The target is large ribosomal subunit protein uL29 from Candidatus Komeilibacteria.

Target sequence: MKMREIKELTAKQISEKLSELRAQIRDMRFKIASQQTKNVRELRTVRKNIARMLTVQNTKHEEQEVKK

Starting antibody Fv, with VH and VL each numbered sequentially: VH: QVQLVQSGAEVKKPGSSVKVSCKASGGTFSNYGVSWVRQAPGQGLEWMGSILVNKGRTNYAQKFQGRVTITADESTSTAYMELSSLRSEDTAVYYCARDTDDFGYHWGQGTLVTVSS VL: DIQMTQSPSSVSASVGDRVTITCRASQGVDKFLNWYQQKPGKAPKLLIYAADKLESGVPSRFSGSGSGTDFTLTISSLQPEDFATYYCQQGYAGTTFGQGTKVEIK

Backbone model:
């Protein structure tokens, strides 16, 4: 998911997507540990998307703090 | 912030079993992994196994496969670790740890299990 | 299993010193590498996650670097409360800890 697309999301939508991405990583780590998958490229992609989501989320929180 | 509160210290005889509990306070285990890590006196940290709570999926370290059972009860926010066929070498502090949203661990206070005749 | 090897096993240092601890993985773990501090009689405490990201509430004198197989924890100016044992941990495939590095007063 690209930064432009993420910036269009609401704070609630970002929070929901973060929960989904984190669940994906947890499941993938269990599968890698048990040798059920070798697809580590997907794991890196999900981590990158989480980092992008957190960057946008922090920006939105800062904007809300200023408006108070 | 979630706090993990473990059951109290235990003294056990060789050949017996121990079950240690870990309760989340101010938070939950739902959608998180819970791991059990032990530390023998003067030694390093040794991972025993983990459970992905909402799926009930477990992974165990090969060393403990067949002796360790990890479970969780979502309704009480409590995870359990049971270790059977205890030996003196199993004397250690047993920690529970919940993963963070950033895939580190937050740790319980530890439970000393002493195995002696 | 992925083996994690820390160096040194111990370091003797004074308040104000720069301390560097290394951790090497037997195979690549990307940035799935965490650092913990443990004081005697206490549970480990998370310092660094994702190789180089500082956990909330951890002083900025702690920093991490690395990716793949080679990782470093640095304490830029050692304080009295930093005398402890430090562990690296990979979370890439299961969980494996380094053997620990004890930082003690000179």
């Amino acid at each position: 998911m690209k930064m432009r697309e993420i910036k269009e999301l609401t704070a609630k939508q970002i929070s929901e997507k973060l929960s989904e991405l984190r669940a994906q990583i947890r499941d993938m780590r269990f599968k890698i540990a048990s040798q059920q998958t070798k697809n580590v490229r997907e794991l890196r992609t999900v981590r990158k998307n989480i980092a992008r989501m957190l960057t946008v989320q922090n920006t939105k929180h800062e904007e809300q703090e200023v408006k108070k | 912030q979630v706090q993990l509160v473990q059951s109290g210290a235990e003294v056990k005889k060789p050949g017996s079993s121990v079950k240690v509990s870990c309760k989340a306070s101010g938070g939950t285990f739902s959608n998180y992994g819970v791991s059990w890590v032990r530390q023998a006196p003067g030694q390093g940290l040794e991972w025993m196994g983990s459970i992905l709570v909402n799926k009930g999926r477990t992974n165990y370290a090969q060393k403990f496969q067949g002796r360790v059972t990890i479970t969780a009860d979502e309704s009480t926010s409590t995870a359990y670790m049971e270790l059977s066929s205890l030996r003196s070498e199993d004397t250690a502090v047993y920690y529970c740890a919940r993963d963070t949203d950033d895939f580190g661990y937050h740790w319980g206070q530890g439970t000393l299990v002493t195995v002696s005749s | 299993d992925i083996q994690m090897t820390q160096s040194p096993s111990s370091v003797s240092a004074s308040v104000g010193d720069r301390v560097t601890i290394t951790c090497r993985a037997s195979q690549g773990v990307d940035k799935f590498l965490n650092w913990y501090q443990q004081k005697p009689g206490k549970a480990p405490k998370l310092l660094i996650y994702a190789a180089d990201k500082l956990e909330s509430g951890v002083p900025s004198r702690f920093s991490g670097s690395g990716s793949g197989t080679d990782f470093t924890l640095t304490i830029s100016s050692l304080q009295p409360e930093d005398f402890a044992t430090y562990y690296c941990q990979q979370g890439y495939a299961g969980t494996t800890f380094g053997q620990g590095t004890k930082v003690e007063i000179k």

All structures here are modeled, and the effects on binding are estimates that no experiment has tested.

What happens if VH goes from D to P at position 99, in CDR-H3?

Result: The mutation is predicted to diminish binding. VH D99 packs against target R26 and forms a salt bridge with it. The variant cannot be placed reliably, but losing that charge pairing is a likely cause.

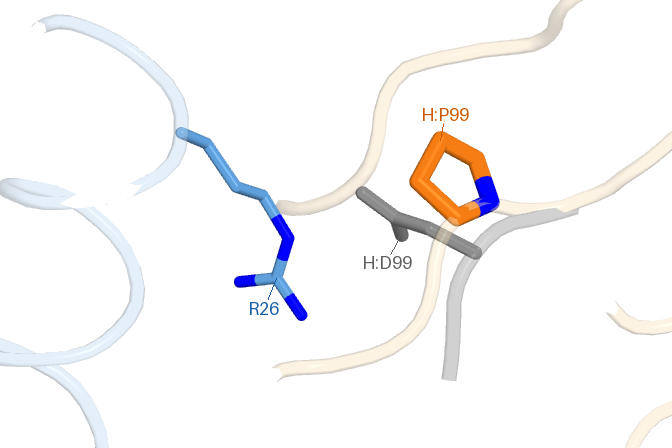
VH D to P at position 99 is overlaid on the earlier pose, with the old side chain gray, the new one orange and target R26 blue. The close-ups each come from a single predicted structure, whose polar contacts are dashed; the text counts only contacts that most of the models share.

How about VH Y to D at position 32, L to F at 52 and T to N at 100, plus VL F to L at 32?

Result: This is a poorer predicted binder than the start, with an uncertain pose. The original VH residues all contact target R26, while VL F32 rests against target L43 and R47. Disturbed packing is plausible, though no single mutation can be blamed.

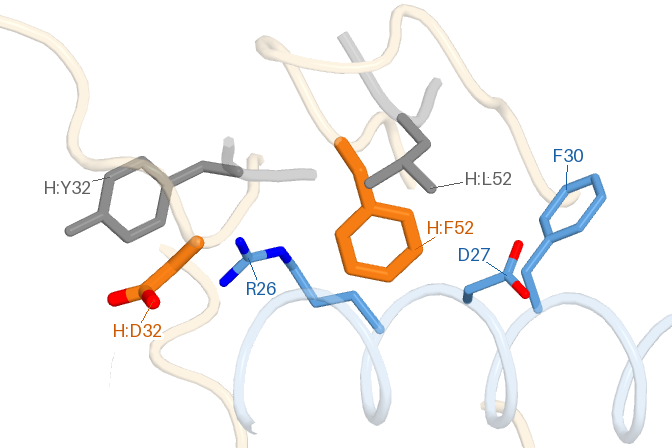
VH L to F at position 52 and Y to D at 32 appear with target R26, D27 and F30.

What follows from VH I to V at position 51 and F to W at 103?

Result: The pair comes out behind in the prediction. VH I51 only grazes target F30, whereas VH F103 nestles against target R22, I25 and R26. Tryptophan may be too bulky there, but no dependable pose confirms it.

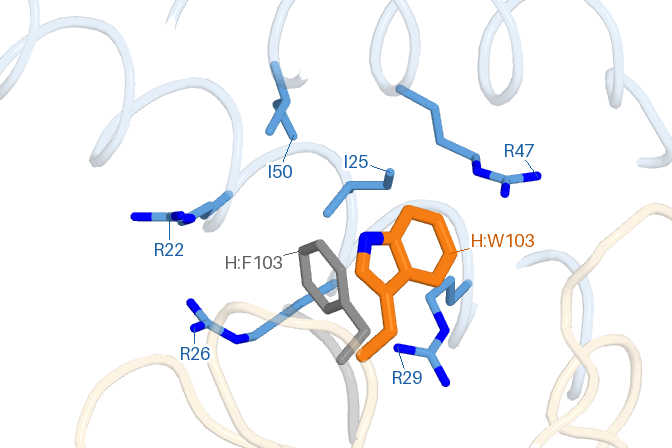
VH F to W at position 103 is shown near target R22, I25, R26 and R29.

And if VH F to W at position 103 comes with VH G to A at 33, VH K to R at 55 and VL G to K at 94?

Result: The combination is expected to hurt, and its placement is unresolved. The other three sites originally make only glancing contact. Tryptophan is suspect again, although neither round isolates it.

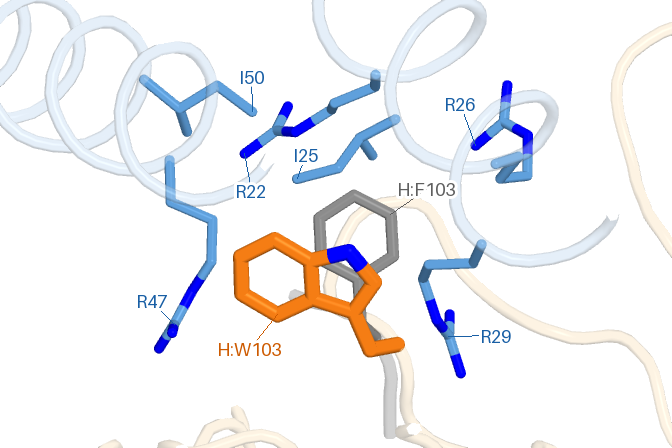
Target R22, I25, R26 and R29 are drawn around VH F to W at position 103.

What does VL F to K at position 32, in CDR-L1, do alone?

Result: Predicted binding diminishes. The ring lies against target L43 and R47. The variant has no trustworthy pose, but lysine presumably gives up that packing and brings a positive charge near an arginine.

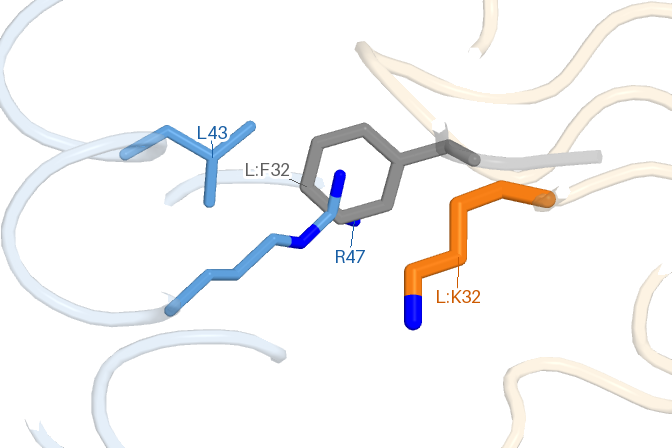
VL F to K at position 32 appears beside target L43 and R47.

How does VH D to E at position 99 fare?

Result: It comes out ahead in the prediction and becomes the current lead. Aspartate forms a salt bridge with target R26, while glutamate pairs with both R26 and R29, probably because its extra carbon extends the charge's reach. Elsewhere, VH D102 gains a salt bridge to target R22, and VL K31 settles against target R47.

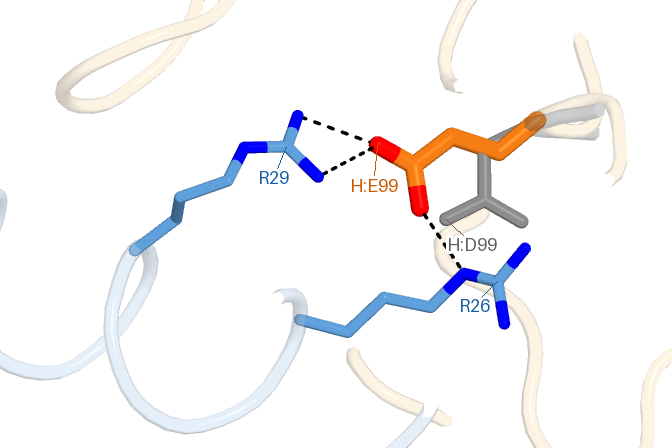
VH D to E at position 99 is shown with target R26 and R29.

What if we add VH N to Y at position 31, Y to W at 32 and D to M at 101, with VL F to Y at 32?

Result: The variant falls far behind in the prediction. In the current lead, VH N31 and Y32 contact target R26, VH D101 contacts target R22, and VL F32 fits among target I25, R29, L43 and R47. Larger side chains may crowd these sites, though the new arrangement is unknown.

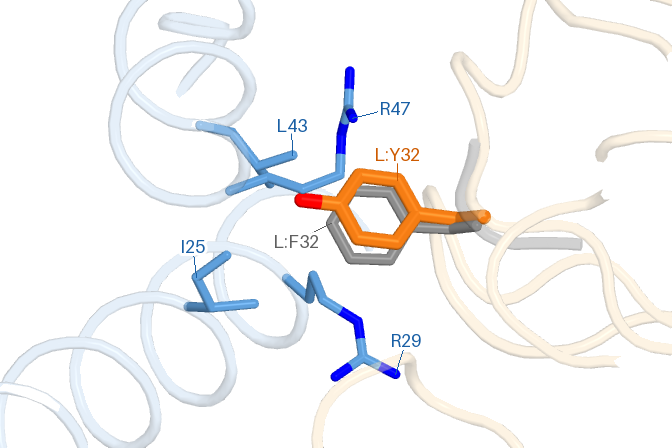
VL F to Y at position 32 is laid onto the earlier pose near target I25, R29, L43 and R47.

Where does VH R to K at position 57 take us, alongside VL D to E at 30, Y to L at 92 and T to L at 95?

Result: The set is predicted to boost binding, and all four mutations join the current lead. In CDR-H2, K57 keeps the salt bridge to target D27 and the packing against F30, without arginine's close approach to the like-charged target K31. VL E30 pairs with target R44 instead of R47 and rests on target V40. VL L92 loosens the packing against target V40 and L43, and VL position 95 still makes no lasting contact. Better charge placement may outweigh the loss of a VH N59 hydrogen bond and the VH D102 salt bridge, but the credit cannot be divided.

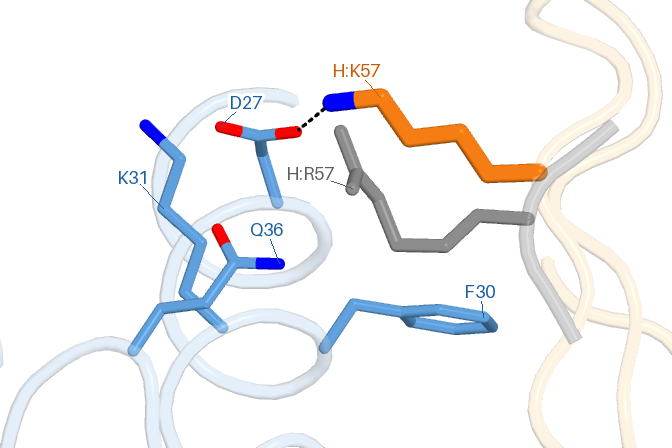
VH R to K at position 57 appears with target D27, F30, K31 and Q36.

What about VH S to R at position 50, T to W at 58 and N to S at 59, with VL G to P at 91?

Result: This is a much poorer predicted binder, with no reliable pose. The VH sites border target F30, and the backbone of VL G91 hydrogen-bonds to target R29. Added bulk could crowd the first patch, and proline could distort CDR-L3.

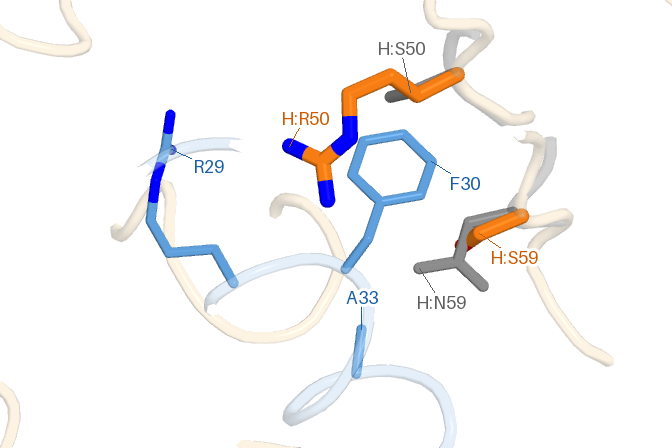
VH N to S at position 59 and S to R at 50 are overlaid on the earlier pose near target R29, F30 and A33.

What would you expect from VH N to L at position 31, L to H at 52, N to Y at 59 and D to V at 101?

Result: Predicted binding diminishes sharply. VH L52 and N59 pack against target F30, VH N31 hydrogen-bonds through its backbone to target R26, and VH D101 pairs with target R22. Valine cannot keep that salt bridge, but without a credible pose the cause stays open.

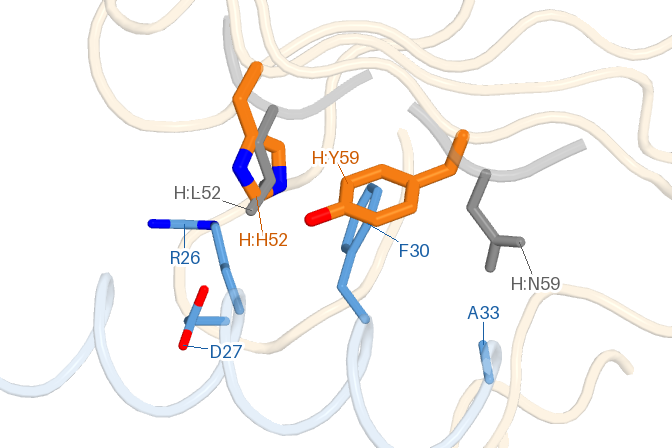
VH N to Y at position 59 and L to H at 52 are laid onto the earlier pose beside target R26, D27, F30 and A33.

How do VH N to F at position 59 and VL F to Q at position 32 fare together?

Result: They are expected to hurt badly. VH F59 packs against target F30 and K31. VL Q32 hydrogen-bonds to target R47 but loses the ring's contacts with target I25, R29 and L43. The pose shifts, and VH D101 loses its salt bridge. The new contacts apparently cannot repay these losses.

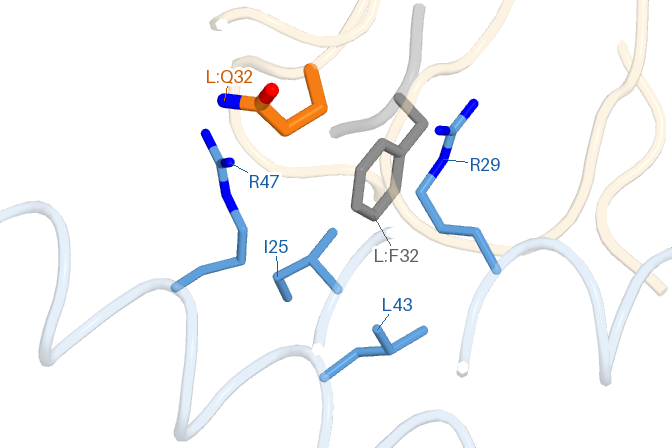
VL F to Q at position 32 is shown among target I25, R29, L43 and R47.

What happens with VH T to R at position 100 and D to S at 101, both in CDR-H3?

Result: The pair comes out far behind in the prediction. VH R100 loses threonine's backbone hydrogen bond to target R26, and VH S101 keeps only packing against target R22. Nearby VH F103 loses contact with target R22, R26 and R29, suggesting that the loop is unseated.

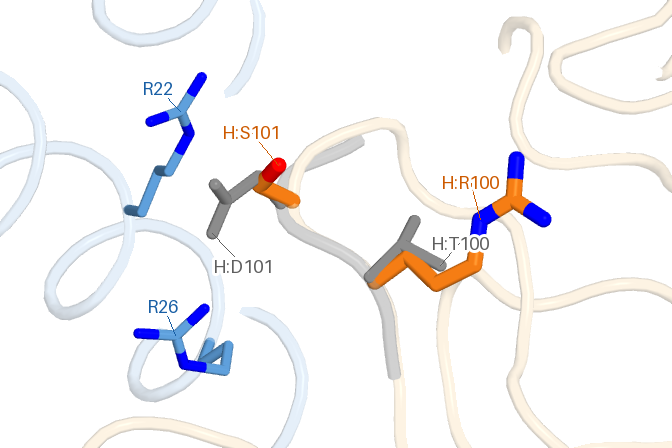
VH D to S at position 101 and T to R at 100 appear with target R22 and R26.

And VH E to G at position 99?

Result: A large drop in binding is predicted, and the pose is uncertain. Glycine has no side chain to pair with target R26 and R29. Like the proline round, this points to a need for an acid here.

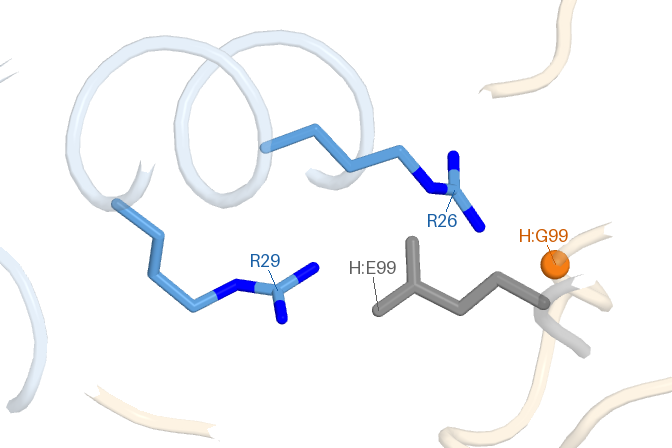
VH E to G at position 99 is overlaid on the earlier pose with target R26 and R29.

What does VH D to N at position 101 do?

Result: Predicted binding is essentially unchanged, and the current lead keeps aspartate. Asparagine loses the salt bridge to target R22 but preserves the packing and backbone hydrogen bond. Shape seems to matter more than charge here.

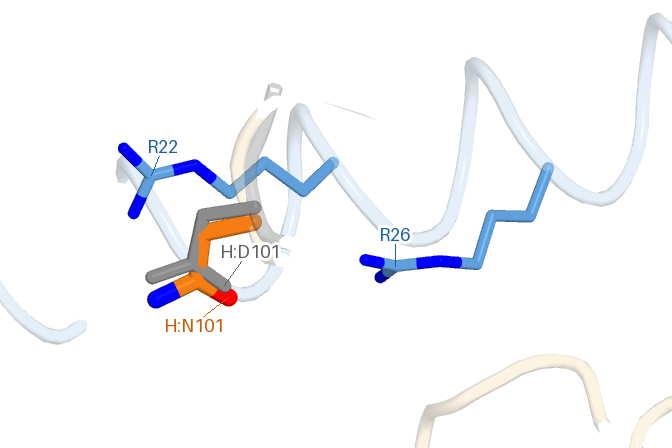
VH D to N at position 101 is shown beside target R22 and R26.

What comes of VH F to L at position 29 and VL L to F at position 33, in each chain's first CDR?

Result: The pair is expected to help and joins the current lead. Neither position steadily touches the target, before or after. VL E30 gains packing against target R44, perhaps through a loop adjustment, but the contacts do not clearly explain the improvement.

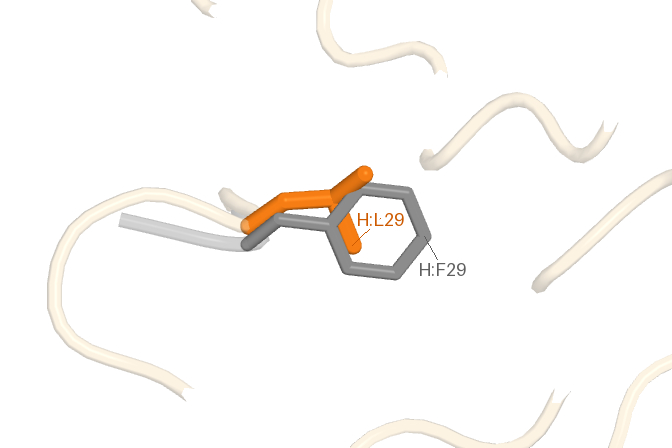
VH F to L at position 29 has no target residue close enough to draw.

How about VH F to I at position 103?

Result: It makes a far poorer predicted binder. The ring spans target R22, I25, R26 and R29, while isoleucine reaches only R29. VH T100 also loses its hydrogen bond to target R26, although VH D101 gains a salt bridge there. A branched side chain probably cannot replace the broad, flat face.

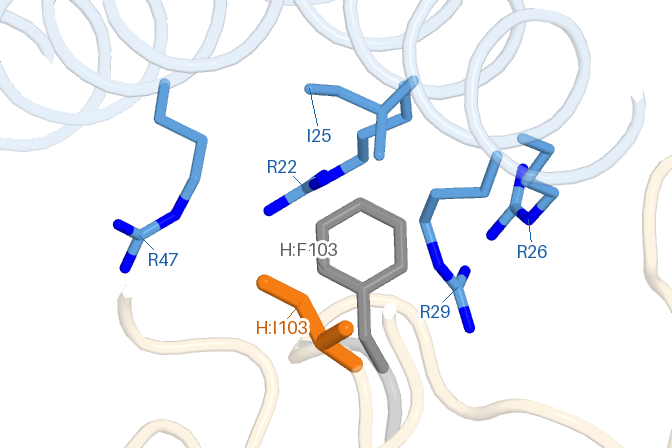
VH F to I at position 103 appears with target R22, I25, R26, R29 and R47.

What if VH takes Y to H at position 32, while VL takes E to L at 30, K to L at 31 and F to S at 32?

Result: The set is predicted to diminish binding greatly. VH H32 only brushes target R26, VL L30 packs against target L43 and R44 without a salt bridge, and VL L31 loses touch with target R47. VL S32 trades broad packing for a hydrogen bond to that arginine. Any of these losses may contribute.

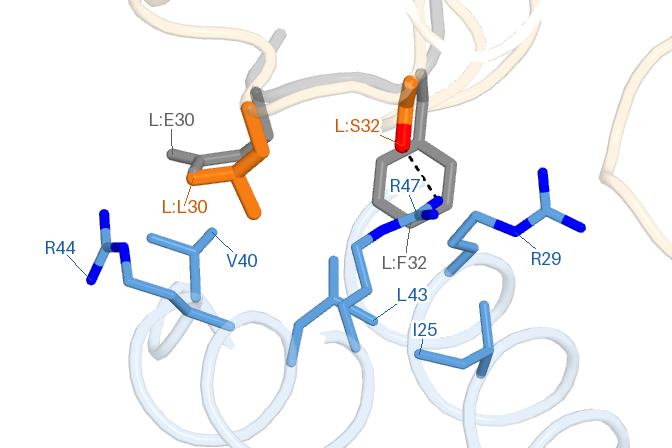
VL E to L at position 30 and F to S at 32 are shown near target V40, L43, R44 and R47.

The best design overall carries VH L29, K57 and E99 with VL E30, F33, L92 and L95. It comes out far ahead of the start in the prediction, with a confidently modeled interface.

Final design: VH: QVQLVQSGAEVKKPGSSVKVSCKASGGTLSNYGVSWVRQAPGQGLEWMGSILVNKGKTNYAQKFQGRVTITADESTSTAYMELSSLRSEDTAVYYCARETDDFGYHWGQGTLVTVSS VL: DIQMTQSPSSVSASVGDRVTITCRASQGVEKFFNWYQQKPGKAPKLLIYAADKLESGVPSRFSGSGSGTDFTLTISSLQPEDFATYYCQQGLAGLTFGQGTKVEIK

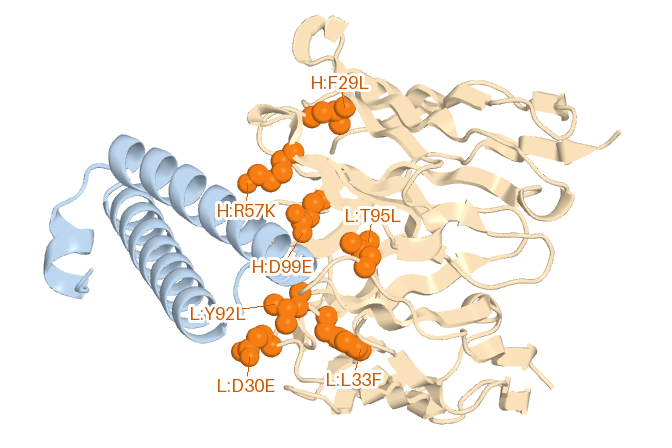
The final complex shows the target in pale blue and the binder in pale orange, with side chains that differ from the start as orange spheres.

So what does this target want from a binder? Against its arginine-rich helices, the predictions favor acids with reach: VH E99 for target R26 and R29 and, less certainly, VL E30 for target R44. They also favor phenylalanine at VH 103 and VL 32, where flat rings cover both arginines and hydrophobic residues. In the favored design, VH K55 and K57 pair with target D27, while VH S50, L52 and N59 pack around target F30.

Backbone hydrogen bonds from VH N31, T100 and D101 and VL G91 look worth preserving, though VH 101 tolerates neutral asparagine. The predictions argue against removing the acid at VH 99, replacing either phenylalanine, or making several drastic mutations at contact sites at once.